The target is a DUF7344 domain-containing protein from Haloprofundus, possibly just one domain of it: MIDRLYSVLANEDRRAVLDYFDGTPGETASLEDLADYLVDRRDGEDARSHERTLVRLHHVDLPKLAAAGIIDYDARTHTISYRGHPRVEKIEEL

The starting binder is a 112-residue nanobody (VHH): EVQLVESGGGLVQAGGSLRLSCVASGITIENLMMAWYRQPPGNERDWVATILRSYTEYADSVKGRFTVSRDNAKNTLYLQMNSLEPEDTATYYCWDFKSNIWGQGTLVTVSS

The predicted pose of the binder on its target:
């Protein structure tokens, strides 16, 4: 479990999702809002950056975060709820 | 009413190819995020491939063998499947992100 959490949070975009919520459990966001936030954080020089971010969030990154218990993702409504995870704070220092 | 209808499934020998089609009605698919999923017998649906505008992304298990595309004039999404393996046996579903609507599926059986 610990190794999985480290692996999931090694990715820069998945860490940025956590930064969006600023560690506030229960906060929600739409997929579109998260995608905009991630694109704004990066030097988004590629016109396809928003498309890539949306596709990867929906199919790869949000499912991995949900499987690790960090968020709840409702794929029907495209709504993310931050659950918080006690061990996430320990990983922030990596 | 949005409807997605998959077709093109069938029985094929390992190493073979098939092209699946998904015809959309009630929605114009140009520029939309659409995907293919598959459900192996007795298992959950697994993501296969997604297209959004010109961007495509694939699950690791199909990368290099499958190609997703669409024909906007026919309002149709395609999945070209090459080098098929028995593990690709599944019911394949078309999905639209905006409507969260699924088609009824088309069965692909890959024999060894």

Numbering runs sequentially along each chain rather than following an antibody scheme. All structures and binding effects here are computed, and would need experiments to confirm them.

The site centers on a helical stretch of the target that presents charged E51, R52 and R56, hydrophobic L54, V55 and V60, and the histidines H58 and H59. The binder's CDR2 lies along it, with M33 from CDR1 and the framework residues Y37 and W47 alongside. In CDR3, W95 meets target H58, while F97 also reaches target L31 and, on a strand, H78. Each mutant is built on the current lead and compared with it, beginning with the starting design.

## Mutant 1: R53P

With R53P in CDR2, predicted binding is weaker. Binder R53 packs against target E51 and forms a salt bridge with it, whereas the proline mutant cannot be placed on the target with confidence. Proline removes the positive charge and also restricts the backbone, so either the lost ion pair or a distorted loop could be responsible. The starting design remains the lead.

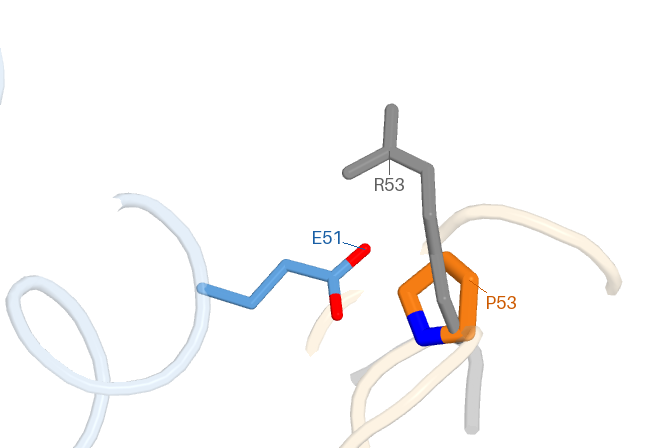
R53P near target E51, with the mutant laid onto the earlier pose, the old side chain in gray, the new one in orange and target residues in blue. These views use one predicted model apiece and draw its polar contacts as dashes; the text goes by what most predictions agree on, which may be fewer bonds.

## Mutant 2: L52V and R53K

Predicted affinity falls when L52V and R53K are made together in CDR2. In the lead, L52 rests on target E51, L54 and V55, next to the R53 salt bridge. The mutant has no reliable binding geometry to compare. Valine has less reach than leucine, and lysine keeps the charge but lacks arginine's broad hydrogen-bonding head. Either could loosen the fit, and neither edit is kept.

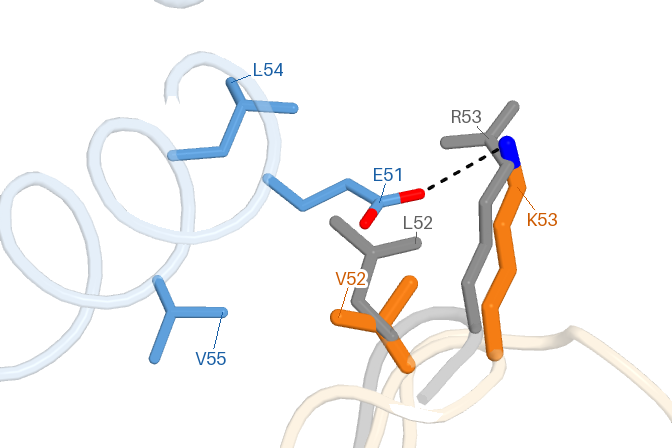
L52V and R53K with target E51, L54 and V55.

## Mutant 3: Y55K and E57D

The CDR2 pair Y55K and E57D is predicted to be strongly deleterious. The binder's Y55 ring covers target E51, R52 and V55, while its E57 touches target V55 and pairs with R56. After the edits, the placement of the binder is uncertain. Lysine trades a flat packing surface for a positive charge near target arginines, and aspartate may be too short to reach R56. The two effects cannot be separated here, and the lead is unchanged.

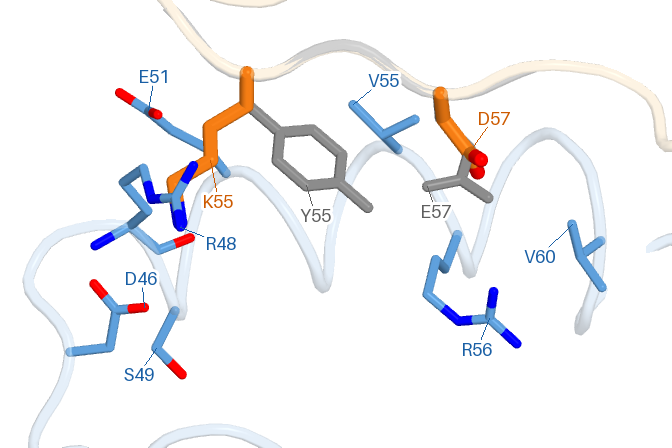
Y55K and E57D laid onto the earlier pose, with target residues including R48, E51, V55 and R56.

## Mutant 4: E57Q

E57Q on its own gives weaker predicted binding. Glutamine is nearly the same size as glutamate, but it is neutral and cannot form the salt bridge to target R56. No dependable model of the complex emerges, so the explanation is an inference: the negative charge probably matters at this CDR2 position, and shape alone is not enough. E57 stays.

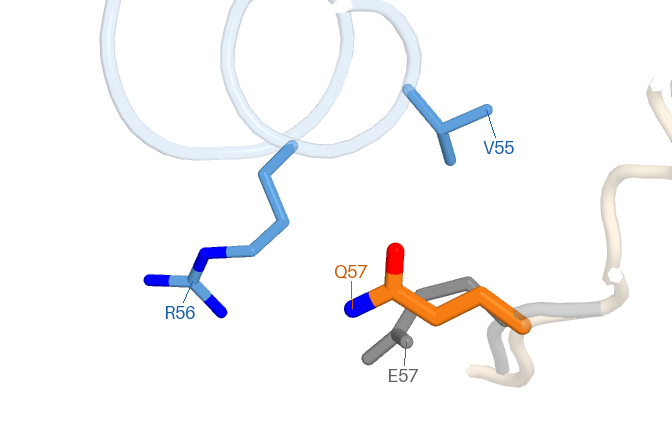
E57Q with target V55 and R56.

## Mutant 5: R53K and E57Q

Combining R53K with E57Q also lowers predicted affinity. This alters both of the CDR2 salt bridges, from binder R53 to target E51 and from binder E57 to target R56, and leaves the docking unresolved. Since E57Q is already unfavorable alone, the result says little about whether lysine can stand in for R53. Both edits are dropped.

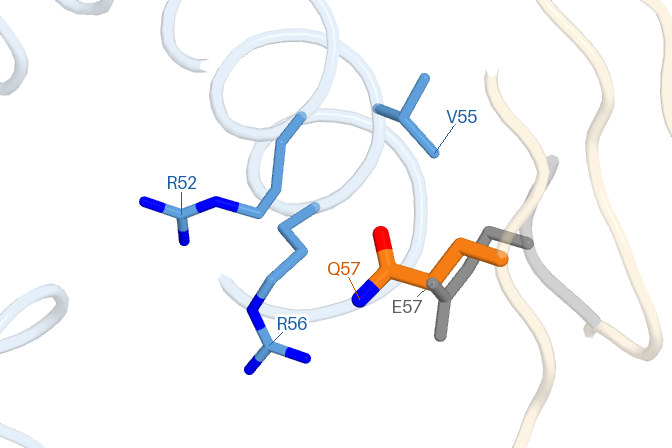
The E57Q edit of this pair, with target R52, V55 and R56.

## Mutant 6: M33L and T50S

With M33L in CDR1 and T50S in CDR2, predicted binding is much weaker. Binder M33 lies against target V55 and H58, and T50 packs on target V55 and H59 while hydrogen bonding to H59. The mutant yields no trustworthy pose. Both edits look conservative, but leucine is branched and less adaptable than methionine, and serine keeps threonine's hydroxyl while losing its methyl. A snug patch may not tolerate one or both changes, so the lead keeps M33 and T50.

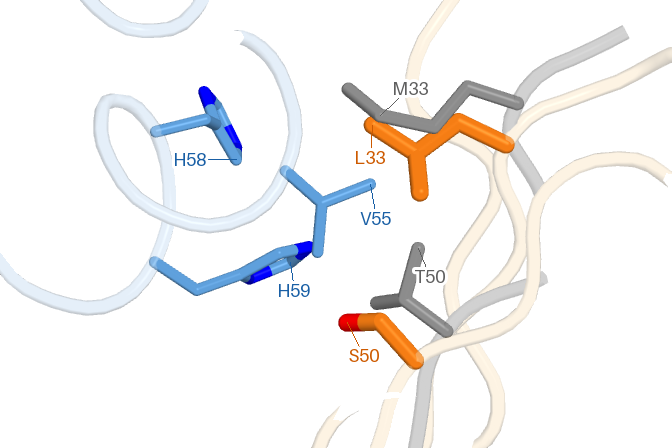
M33L and T50S with target V55, H58 and H59.

## Mutant 7: L52Y and F97Q

Predicted affinity drops with L52Y in CDR2 plus F97Q in CDR3. The original leucine fits against target E51, L54 and V55, and the phenylalanine against target L31, H58 and H78. Where their replacements sit is unclear. Tyrosine may crowd the helix, and glutamine puts a polar amide where a nonpolar ring was, but the loss cannot be assigned to either. The pair is discarded.

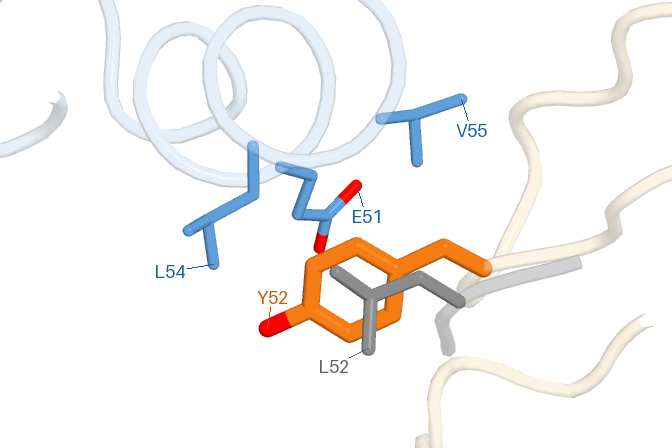
The L52Y edit of this pair, with target E51, L54 and V55.

## Mutant 8: M34I

M34I in CDR1 is predicted to be beneficial. Neither methionine nor isoleucine makes steady contact with the target, so the contacts do not explain the gain. This position usually points into a nanobody's core, where isoleucine might help support the neighboring M33, though that is speculation. The M34I mutant becomes the current lead.

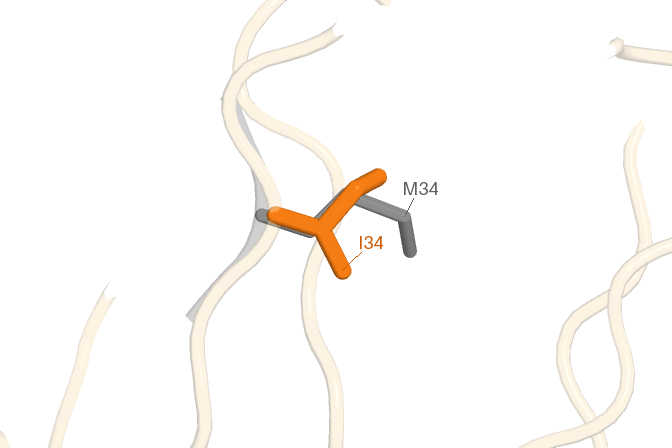
M34I, with no target residue close enough to be drawn.

## Mutant 9: F97Y

F97Y in CDR3 leaves predicted binding about the same. Tyrosine keeps the packing on target L31 and H78 and adds hydrogen bonds to target E32 and H78, but gives up the contact with H58. Elsewhere, binder N100 now touches target R76. New hydrogen bonds need not bring a net gain, and here they may only offset the lost packing and the cost of stripping water from polar groups. The lead keeps F97.

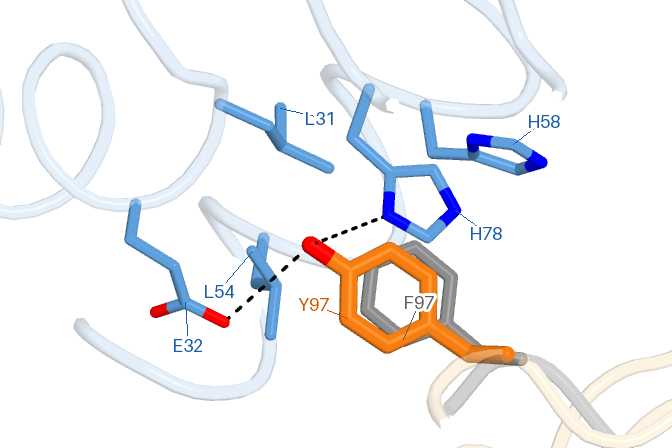
F97Y with target L31, E32, L54, H58 and H78.

## Mutant 10: F97A

Made on the M34I lead, F97A causes a steep fall in predicted affinity. Cutting the ring back to a methyl removes most of the surface that meets target L31, H58 and H78, and the binder no longer settles into a convincing position. With this set of neighbors, including the bulky W95, CDR3 appears to depend on the ring. The edit is not kept.

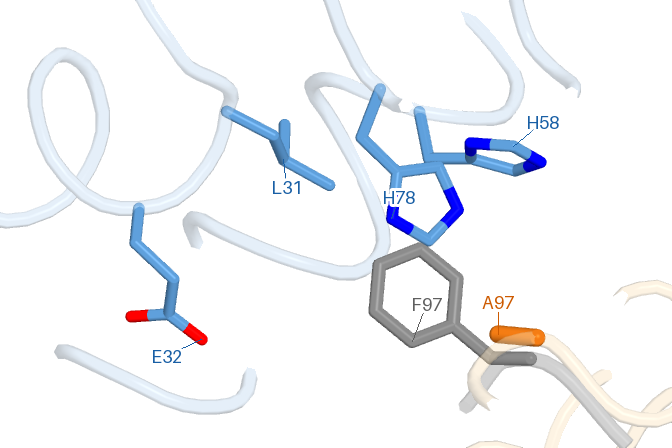
F97A with target L31, E32, H58 and H78.

## Mutant 11: Y58A and W95L

Predicted binding is stronger with Y58A in CDR2 and W95L in CDR3. Binder position 58 has no steady target contact before or after. W95 packs on target H58, a contact that leucine does not maintain, while binder N100 gains packing on target R76 and a hydrogen bond to its backbone. Removing bulk may let CDR3 settle differently, but neither edit is tested alone, so the credit belongs to the pair. Both join M34I in the current lead.

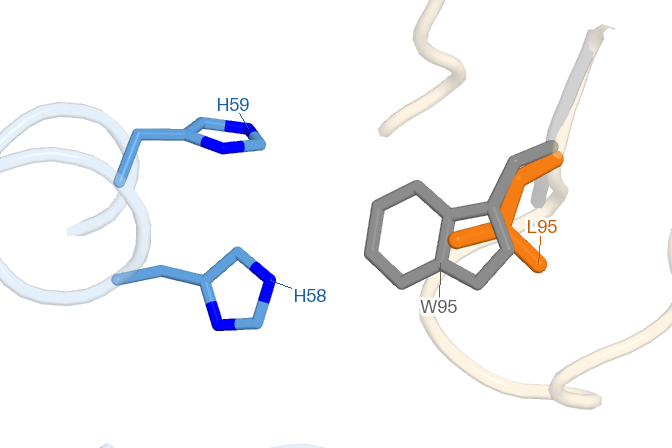
The W95L edit of this pair, with target H58 and H59.

## Mutant 12: L52N

L52N is predicted to be highly deleterious. In the current lead, this CDR2 leucine packs on target E51 and V55; with asparagine, no well-defined complex is obtained. The two side chains are similar in size, which suggests that a polar amide is poorly suited to lying against target V55. Together with the valine and tyrosine mutants, each of which carries a second edit, this is consistent with a preference for a medium-sized hydrophobic residue. L52 is retained.

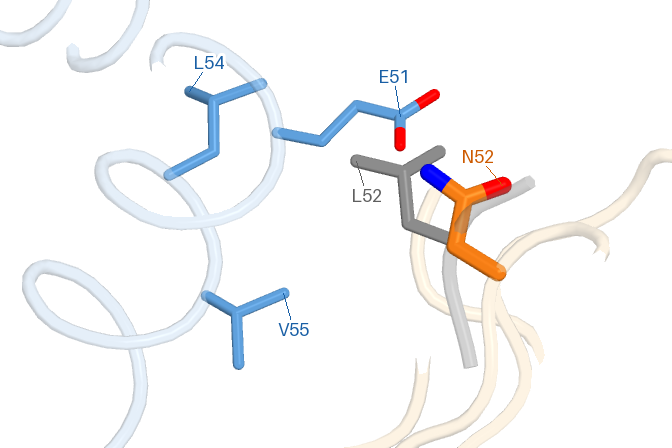
L52N with target E51, L54 and V55.

## Mutant 13: N100V

The CDR3 edit N100V is predicted to be neutral. Valine still packs on target R76 but cannot make asparagine's hydrogen bond to that residue's backbone. Meanwhile, binder M33 picks up target L54, and the backbone of binder F97 hydrogen bonds to target H78. These shifts may balance out, and the bond to R76 looks dispensable. N100 stays in the lead.

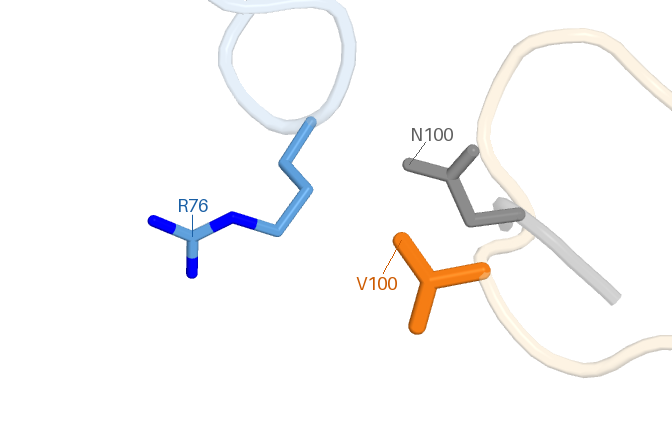
N100V beside target R76, with the old binder laid onto the new pose.

## Mutant 14: T50L

Predicted affinity falls sharply with T50L in CDR2. Threonine packs on target V55 and H59 and hydrogen bonds to H59. The leucine mutant adopts a different pose, in which residue 50 meets target Y6 instead. Leucine is larger and has no hydroxyl, so it probably neither fits the original space nor satisfies the histidine. The lead is unchanged.

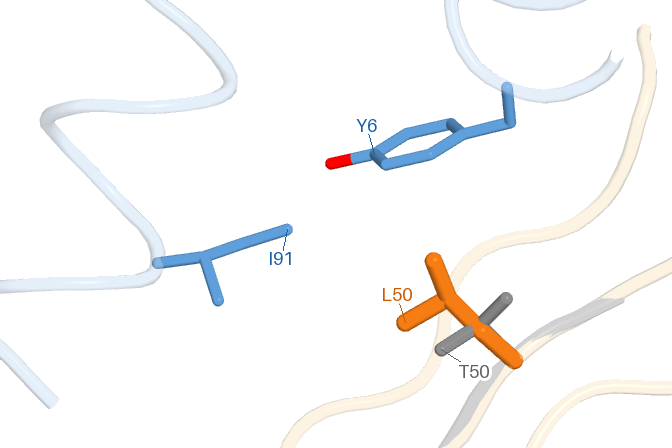
T50L with target Y6 and I91, with the old binder laid onto the new pose.

## Mutant 15: Y55M

Y55M in CDR2 weakens predicted binding. Methionine touches the same target residues as tyrosine, E51, R52 and V55, but the surroundings shift. The binder loses the hydrogen bonds from W47 to target H59 and from N100 to the target R76 backbone, along with L52's packing on target V55. New packing of M33 on target L54 and W47 on target V55 apparently does not compensate. A rigid ring may position CDR2 better than a flexible chain, and Y55 is kept.

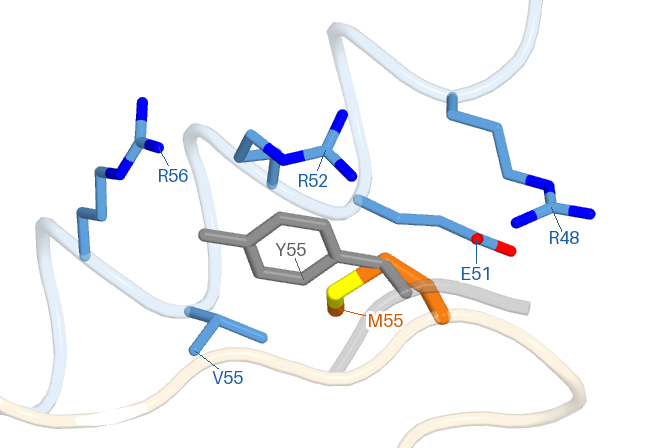
Y55M with target R48, E51, R52, V55 and R56.

## Mutant 16: Y55L

With Y55L, predicted binding is again weaker. Leucine retains target E51 and R52 but loses V55, and binder N100 loses its hydrogen bond to the target R76 backbone. There are gains too: binder M33 reaches target H59, E57 forms a salt bridge with target R52, and the F97 backbone bonds to target H78. Even so, neither aliphatic replacement matches tyrosine, which suggests that its broad aromatic face matters more than hydrophobicity alone. The lead keeps Y55.

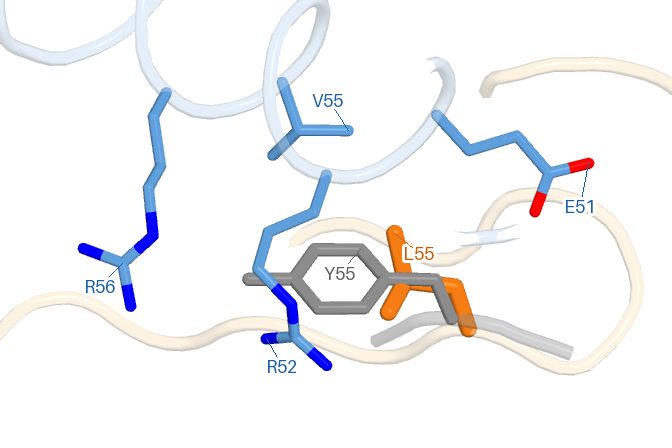
Y55L with target E51, R52, V55 and R56.

## Mutant 17: F97A

F97A is tried again, now on the lead carrying M34I, Y58A and W95L, and predicted affinity rises. Alanine gives up packing on target L31 and H78, keeps H58, and hydrogen bonds to H78 through its backbone. Binder M33 gains target L54 and H59, and E57 shifts its packing from target V55 to R56. The hydrogen bonds from W47 to target H59 and from N100 to the target R76 backbone are lost.

The same edit is strongly deleterious in the predictions for mutant 10, and the only difference in background is Y58A with W95L. Perhaps, with the nearby tryptophan gone, a small residue at 97 lets CDR3 nestle closer. F97A is carried forward.

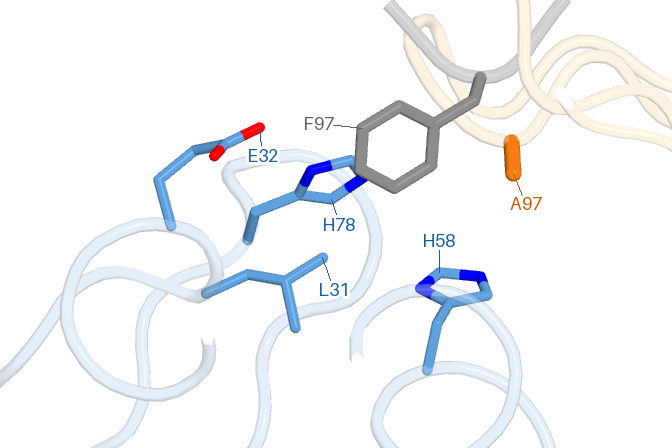
F97A in the background containing Y58A and W95L, with target L31, E32, H58 and H78.

## The final design

Mutant 17 is the best design overall, combining M34I, Y58A, W95L and F97A: EVQLVESGGGLVQAGGSLRLSCVASGITIENLMIAWYRQPPGNERDWVATILRSYTEAADSVKGRFTVSRDNAKNTLYLQMNSLEPEDTATYYCLDAKSNIWGQGTLVTVSS

Its predicted binding is much stronger than that of the starting design, although the modelled interface is only moderately confident.

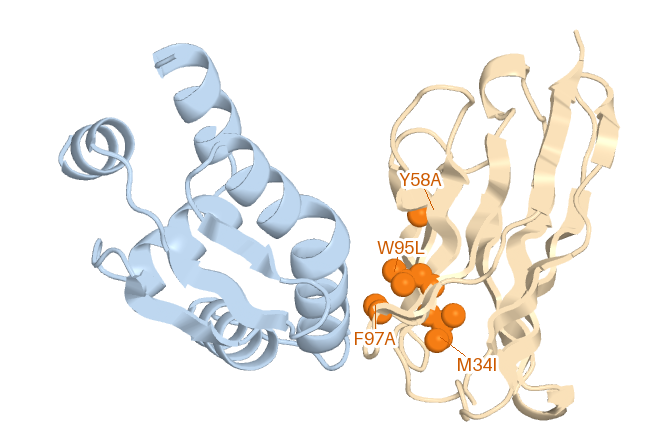
The final complex, with the target in pale blue, the binder in pale orange and the side chains that differ from the start as orange spheres.

## What this target wants

The predictions favor keeping the binder's fit around target V55 and H59. That means flexible, hydrophobic M33, a small hydroxyl-bearing T50, a medium-sized hydrophobic L52 and an aromatic Y55, although M33 is only changed as part of a pair. Framework Y37 and W47 also contact target H59, but are never varied. On the flanks, the models favor negative E57 opposite target R56 and, with less direct evidence, positive R53 opposite target E51.

The predicted gains come from outside that core: isoleucine at binder position 34, the Y58A and W95L pair, and then alanine at 97, whose backbone meets target H78. Position 100 accepts asparagine or valine against target R76.

The changes to avoid, on these predictions, are leucine at binder position 50, a polar amide at 52, proline at 53, loss of the ring at 55 and loss of the charge at 57. Alanine at 97 is favored only once Y58A and W95L are in place, so an edit there has to be judged together with the rest of the binder.